The target is a HIT (histidine triad) family protein from Propionibacteriaceae, possibly just one domain of it. The site is a largely hydrophobic patch formed by the N-terminal helix, nearby loops and a strand, with charged residues around its edge. The binder is a helical miniprotein of 84 residues that faces this patch mainly with its fourth helix.

Target sequence: MSCVFCSIAEGGIPADVVARDQTGLAFLDLHPKQPGHTLVIPREHVRDLGDGAAAFARIAPLVTSTVARLKAKLGASGIKLVVNSGAEAGQEVFHLHVHLVPFYGQSEKPADREAVVGLLCGDA

Starting binder sequence: SKKAREKQKKIYYELMDFLENPENVEKLAKSLGKEKGKKFLKWKKELVKMKEKVERGEEFDFKEQAIQWAIEYDVRKFIRKQKQ

Co-folded model of the target and the binder:
């Protein structure tokens, strides 16, 4: 196992896990663009969206439930979904991942990573 | 991409700045406990070996990415706890 996201999914590398099921894992990005910026990955190693259509379809319920959890727990009013497919589009880890980037509008954001972890990762 | 490599390089040197202090390494390893502390120390040695690749601006392979992610996670978590 040489893939970092495979290793995170298997528990071999630490991450702040937000949610998981049989198809995939949701965990906090180490360099979040907004508080609660989360990555959702299939447990299956597929390189990108083009190679990963079936895996992407299988994790869709986890993606949508994680969106709902971010909104409910963090007070986010909107969630931007981004998939960078291919190096030219900015993909840096070649294991399919969906970025969930929270936006708060006029609502107060969580103050820091510790606050986010406390709200999202206590029962995961 | 050039931007991705610059970000990787910046993170690498931030980690090395922290890890060059032996007290930081000892305290962090102890905070992780016996088994995780041993893994941290082994991967820290591997991270050090990656210096020339970083200086040449080369992309990490999957194993190297895993090493940097794990060290970064442990370091960031440790620093946050020291501020509490």
């Amino acid at each position: 196992m040489s893939c970092v996201f495979c290793s995170i999914a298997e528990g071999g590398i630490p991450a702040d896990v937000v949610a998981r099921d049989q198809t995939g894992l949701a965990f906090l990005d180490l360099h979040p663009k907004q508080p609660g910026h989360t990555l959702v990955i299939p447990r299956e190693h597929v390189r990108d969206l083009g190679d990963g259509a079936a895996a992407f379809a299988r994790i869709a319920p986890l993606v949508t439930s994680t969106v709902a959890r971010l909104k409910a727990k963090l007070g986010a009013s909107g969630i931007k979904l981004v998939v960078n497919s291919g190096a030219e589009a900015g993909q840096e880890v070649f294991h399919l991942h969906v970025h969930l980037v929270p936006f708060y509008g006029q609502s107060e954001k969580p103050a820091d990573r510790e606050a986010v972890v406390g709200l999202l990762c206590g029962d995961a | 991409s050039k931007k991705a490599r610059e970000k990787q390089k910046k993170i690498y040197y931030e980690l090395m700045d922290f890890l060059e202090n032996p007290e930081n390494v000892e305290k962090l390893a102890k905070s992780l406990g016996k088994e995780k502390g041993k893994k941290f120390l082994k991967w820290k040695k591997e991270l050090v070996k990656m210096k020339e690749k970083v200086e040449r601006g080369e992309e990490f392979d999957f194993k190297e990415q895993a090493i940097q992610w794990a060290i970064e996670y442990d370091v960031r978590k440790f620093i946050r706890k020291q501020k509490q």

All structures and binding effects described here are computed, and none has been measured.

## Variant 1: Tyr73His

Relative to the starting design, Tyr73His is predicted to weaken binding. The binder's Tyr73, on helix 4, lies against the target's Pro14, Ala15, Asp16 and Leu30 and hydrogen-bonds to Asp16. Histidine keeps the hydrogen bond but no longer packs against Asp16.

Elsewhere, binder Lys7 gains a salt bridge to target Glu92 and binder Ala70 meets target Pro14, while binder Gln65 leaves target Val4. The smaller, more polar ring probably covers this surface less well.

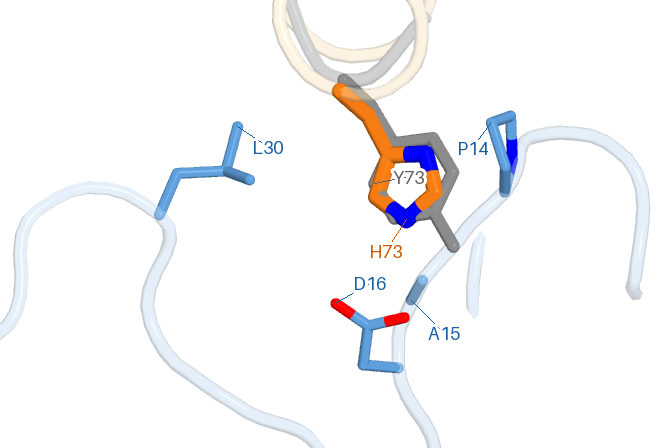
Tyr73His beside target Pro14, Ala15, Asp16 and Leu30, with the old side chain gray, the new one orange and target residues blue. Throughout, dashed lines are the polar contacts of just the one model drawn; a bond that most other predictions lack is treated as absent in the text.

## Variant 2: Tyr73Arg

Tyr73Arg is probably a much worse binder, and no reliable bound structure emerges. Arginine could in principle pair with the target's Asp16, but its flexible chain seems a poor substitute for a ring resting on Pro14 and Leu30. The starting design remains the best so far.

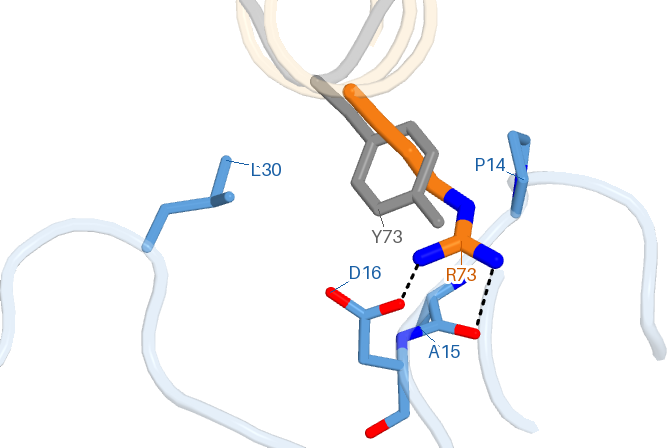
Tyr73Arg with target Pro14, Ala15, Asp16 and Leu30.

## Variant 3: Arg76Gly

Against the best design so far, Arg76Gly is expected to bind far less well. The binder's Arg76, also on helix 4, only grazes the target's Leu30 and His31, so lost contacts hardly explain why the placement becomes uncertain. Glycine tends to destabilize helices, which may contribute.

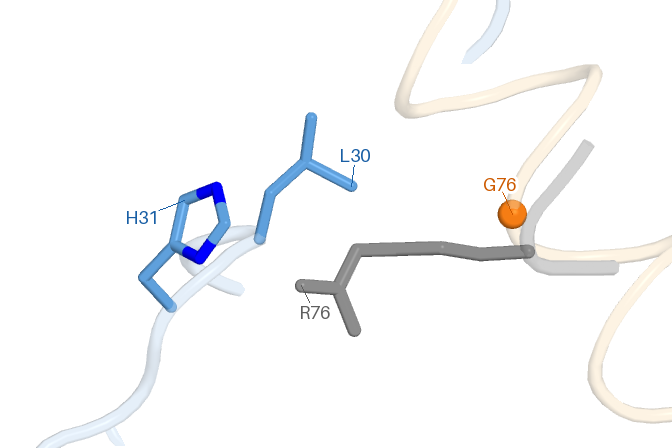
Arg76Gly laid onto the earlier design's pose, near target Leu30 and His31.

## Variant 4: Arg76Leu

With Arg76Leu, predicted binding deteriorates sharply, again without a trustworthy pose. Leucine suits helices, so helix stability cannot be the whole story at this position. The edge of the target's Leu30–His31 loop may call for a polar neighbor, which neither glycine nor leucine supplies.

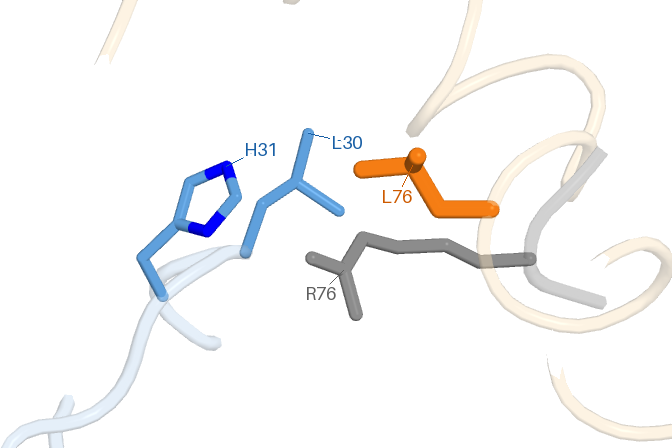
Arg76Leu superimposed on the earlier pose, with target Leu30 and His31.

## Variant 5: Glu72Asp

Glu72Asp is likely a far poorer binder. The binder's Glu72, on helix 4, rests against the target's Leu30 and His31 and hydrogen-bonds to His31. Aspartate keeps the charge but is one methylene shorter, and its complex cannot be modelled with confidence. Reach probably matters here, both for the hydrogen bond and for the packing.

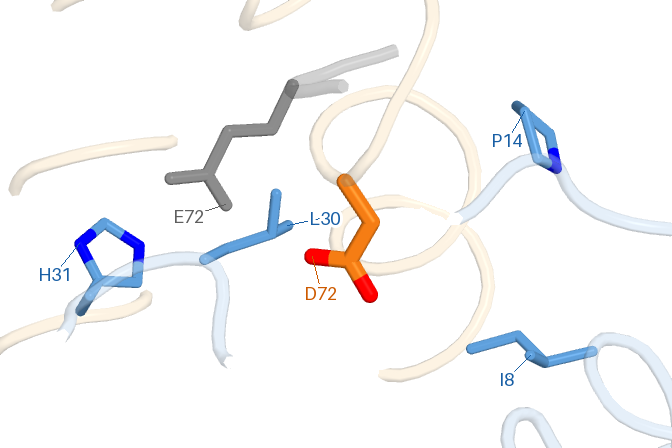
Glu72Asp laid onto the earlier pose, with target Ile8, Pro14, Leu30 and His31.

## Variant 6: Ala66Val/Glu72Leu

Compared with the best design so far, Ala66Val/Glu72Leu is predicted to bind much more weakly, with no dependable docking. The binder's Ala66 sits against target Val4, where a branched valine may crowd the contact. Leucine at binder position 72 cannot hydrogen-bond to target His31. Either replacement could be responsible, and this variant does not separate them.

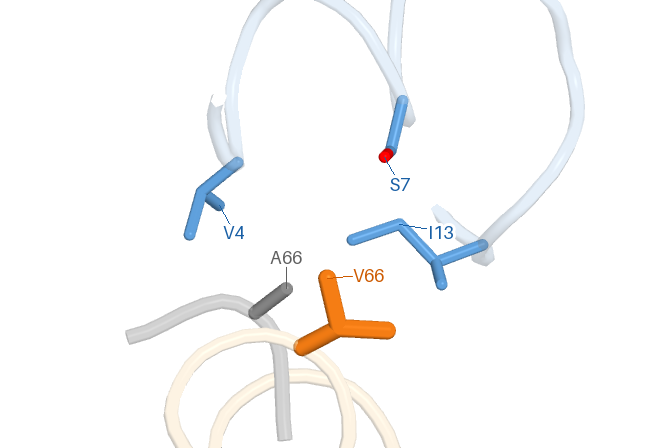
Ala66Val with target Val4, Ser7 and Ile13.

## Variant 7: Ile11Val

For Ile11Val, modelled binding falls steeply. The binder's Ile11, on helix 1, packs against the target's His31. Valine is just one carbon smaller, yet the binder no longer finds a convincing position. That single contact does not readily account for so large an effect.

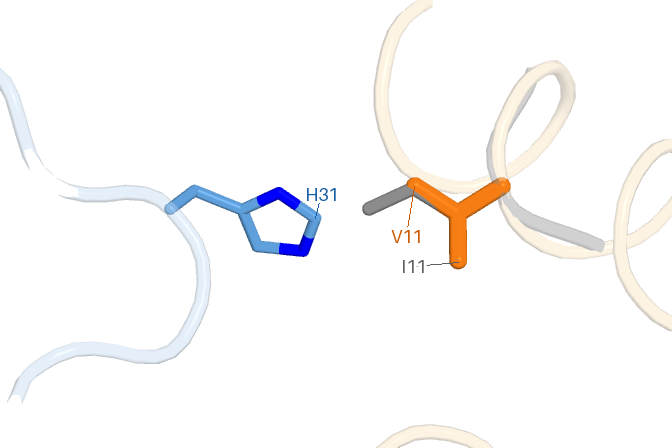
Ile11Val superimposed on the earlier pose, next to target His31.

## Variant 8: Tyr73Glu

Tyr73Glu is probably a much weaker binder, and its pose is unresolved. It removes the ring that covers the target's Pro14 and Leu30 and brings a negative charge toward target Asp16. Repulsion may play a part, but positive arginine also fares badly, so the missing ring is the likelier common cause.

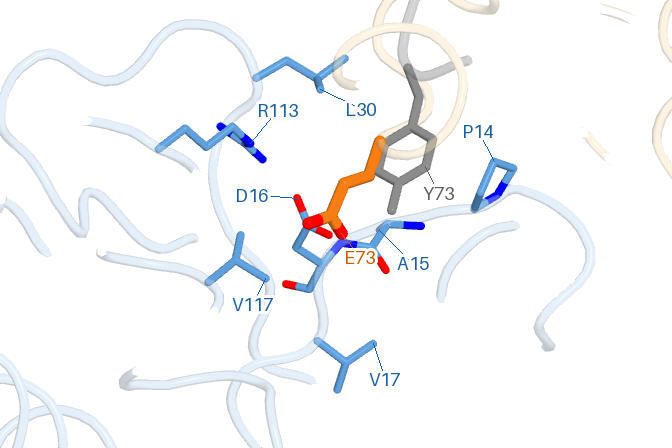
Tyr73Glu laid onto the earlier pose, with target residues including Pro14, Ala15, Asp16 and Leu30.

## Variant 9: Trp69Val

Relative to the best design so far, Trp69Val is expected to bind far worse. The binder's Trp69, on helix 4, nestles among the target's Val4, Ile8, Ile13, Phe27 and Leu30 and hydrogen-bonds to the backbone of Pro14. Valine gives no credible complex, presumably because it is too small to fill this hollow and has no side-chain donor.

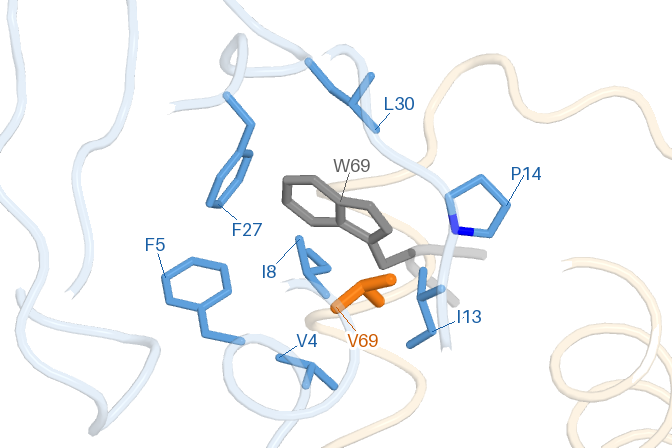
Trp69Val among target residues including Val4, Ile8, Ile13, Pro14, Phe27 and Leu30.

## Variant 10: Trp69Leu

With Trp69Leu, computed binding again drops a long way, and the arrangement is uncertain. Leucine is longer than valine but still lacks the broad indole ring and the NH that reaches the backbone of target Pro14. Hydrophobicity alone appears insufficient in this hollow.

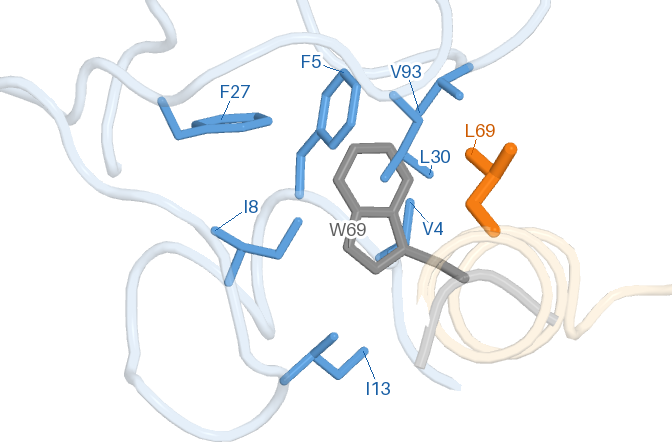
Trp69Leu among target residues including Val4, Ile8, Ile13, Phe27 and Leu30.

## Variant 11: Lys7Ser/Lys63Tyr

Lys7Ser/Lys63Tyr is probably a worse binder. The binder's Lys7, on helix 1, lies against target His31, whereas the short serine makes no lasting contact. On helix 4, Lys63 has no steady partner, and the new tyrosine reaches target Met1.

A contact with a possibly mobile chain end may not repay one lost at His31, though the two effects cannot be told apart. The starting design is still the best so far.

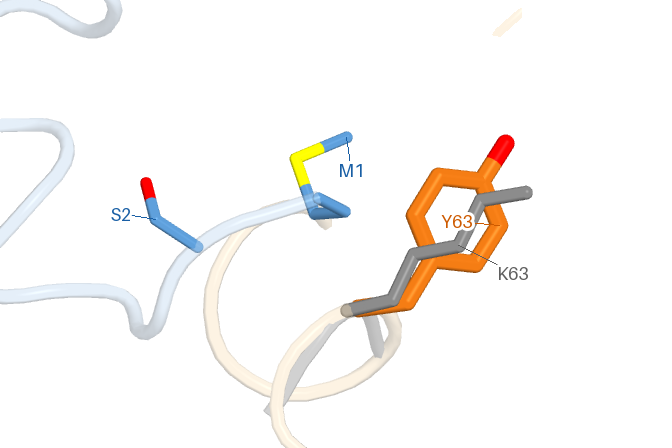
Lys63Tyr with target Met1 and Ser2.

## Variant 12: Arg76Trp

Against the best design so far, Arg76Trp is predicted to bind much less well. Where arginine brushes the target's Leu30 and His31, tryptophan packs on target Arg113 and Val117. Binder Arg80 loses its packing against Arg113, along with the close approach of their like charges.

Neither the new contacts nor the relief of repulsion is enough. The bulky ring may displace Arg80 while offering the Leu30 loop no polar partner.

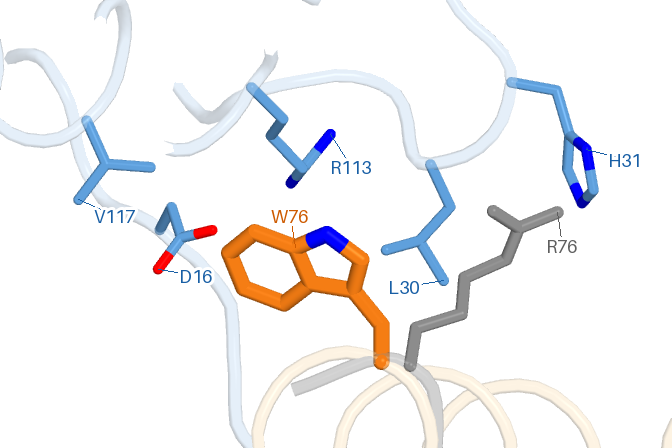
Arg76Trp with target Asp16, Leu30, His31, Arg113 and Val117.

## Variant 13: Arg76Gln

With Arg76Gln, predicted binding improves. Glutamine turns arginine's glancing contact into a hydrogen bond with the backbone of the target's Leu30. It also removes a positive charge from the neighborhood of target Arg113.

Glycine, leucine and tryptophan remove that charge too and fare badly, so the well-placed amide is the more plausible source of the gain. Arg76Gln is carried forward in the new best design so far.

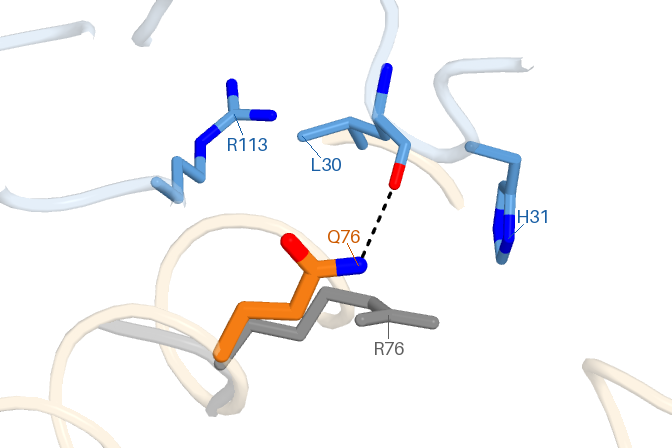
Arg76Gln with target Leu30, His31 and Arg113.

## Variant 14: Ile11Thr/Asp74Tyr

Ile11Thr/Asp74Tyr is probably a better binder than the Gln76 design. On binder helix 4, Asp74 hardly reaches target Pro14, while tyrosine packs against it, as aromatic rings often do with proline. Thr11 keeps only a faint contact with target His31. Binder Lys81 gains a salt bridge to target Glu114, while binder Lys39 loses a hydrogen bond to the backbone of target Gly12 and binder Gln65 leaves target Val4.

The new ring could be helping, but neither replacement is tested alone. The contacts also leave open why threonine is tolerated here when the similarly sized valine is not in the starting design. Both replacements are kept.

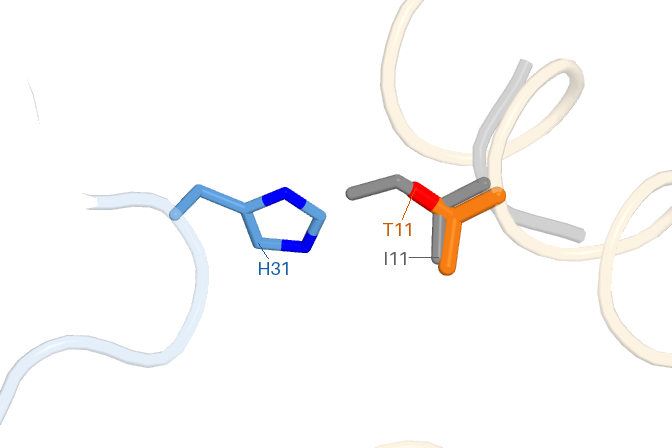
Ile11Thr next to target His31.

## Variant 15: Tyr73Arg

Relative to the updated best design so far, Tyr73Arg is again expected to bind far worse, with no reliable pose. The binder's neighboring Tyr74 now also covers target Pro14, but it apparently cannot stand in for Tyr73, which extends to target Asp16 and Leu30.

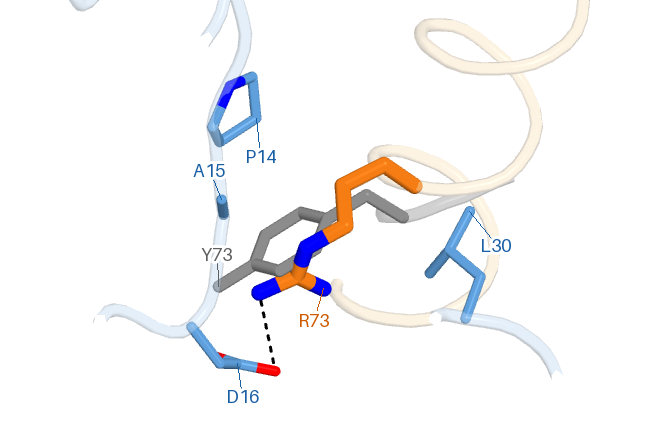
Tyr73Arg beside target Pro14, Ala15, Asp16 and Leu30.

## Variant 16: Phe62Asp

For Phe62Asp, modelled binding improves. The binder's Phe62, early in helix 4, packs against the target's Ser2 and Cys3. Aspartate retains only the Cys3 contact, and binder Gln65 returns to target Val4.

The contacts do not fully explain the gain. A smaller residue may let the helix settle closer, and a negative charge generally suits the start of a helix. This replacement joins the best design so far.

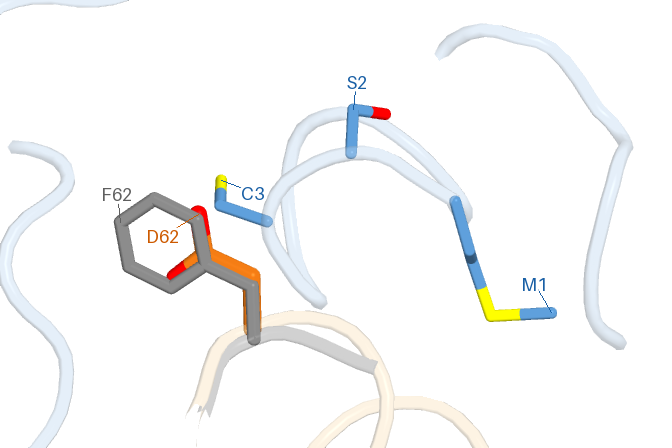
Phe62Asp with target Met1, Ser2 and Cys3.

## Variant 17: Tyr73Trp

Tyr73Trp is probably a neutral change. Tryptophan keeps tyrosine's packing on the target's Pro14, Ala15, Asp16 and Leu30 and its hydrogen bond to Asp16, although binder Arg80 no longer packs on target Glu114. A large aromatic ring with a hydrogen-bond donor seems to be what counts. With no predicted gain, Tyr73 stays.

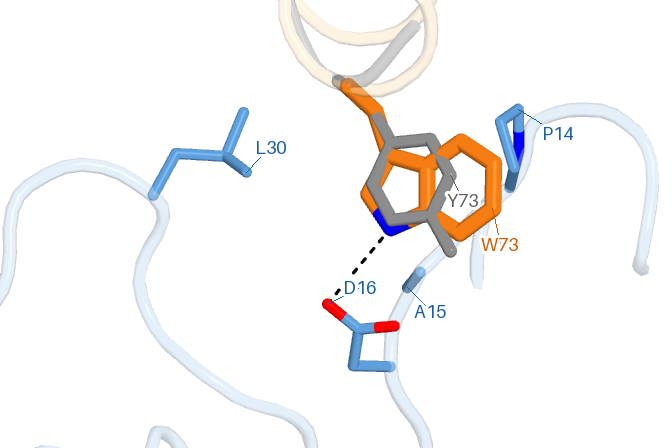
Tyr73Trp with target Pro14, Ala15, Asp16 and Leu30.

## The final design

The best design overall carries Ile11Thr/Phe62Asp/Asp74Tyr/Arg76Gln. It is predicted to bind far better than the starting design, and its interface is modelled with confidence.

Final binder sequence: SKKAREKQKKTYYELMDFLENPENVEKLAKSLGKEKGKKFLKWKKELVKMKEKVERGEEFDDKEQAIQWAIEYYVQKFIRKQKQ

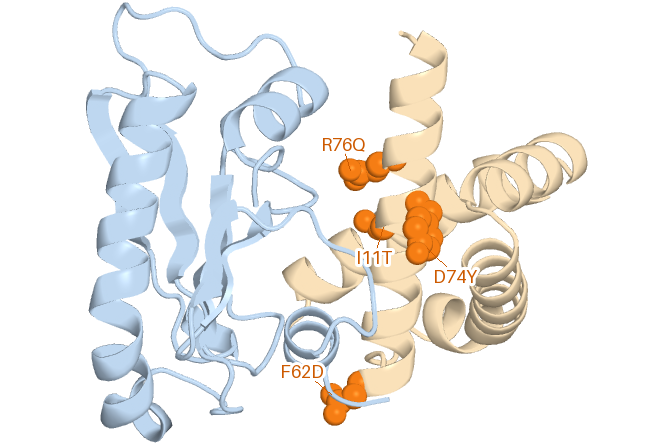
The whole final complex, with the target pale blue, the binder pale orange and side chains that differ from the start as orange spheres.

## What this target wants from a binder

The predictions favor an interface carried by helix 4. Binder position 69 calls for tryptophan, filling the hollow around target Ile8, Ile13 and Phe27 and bonding to the Pro14 backbone. Position 73 takes tyrosine or tryptophan, covering target Pro14 and Leu30 and bonding to Asp16. Along the target's Leu30–His31 loop, polar side chains with the right reach are preferred: glutamate at binder position 72 and glutamine at 76.

At the margin, the models prefer aspartate to phenylalanine at binder position 62. They support Tyr74 and Thr11 only as a pair, and give some reason to retain Ala66 and Lys7, each replaced only alongside another residue.

They disfavor small aliphatic residues at 69, histidine or charged residues at 73, a shorter acid at 72, glycine or hydrophobic residues at 76, and valine at 11. New contacts with the target's Met1 or Val117 do not by themselves signal better predicted binding.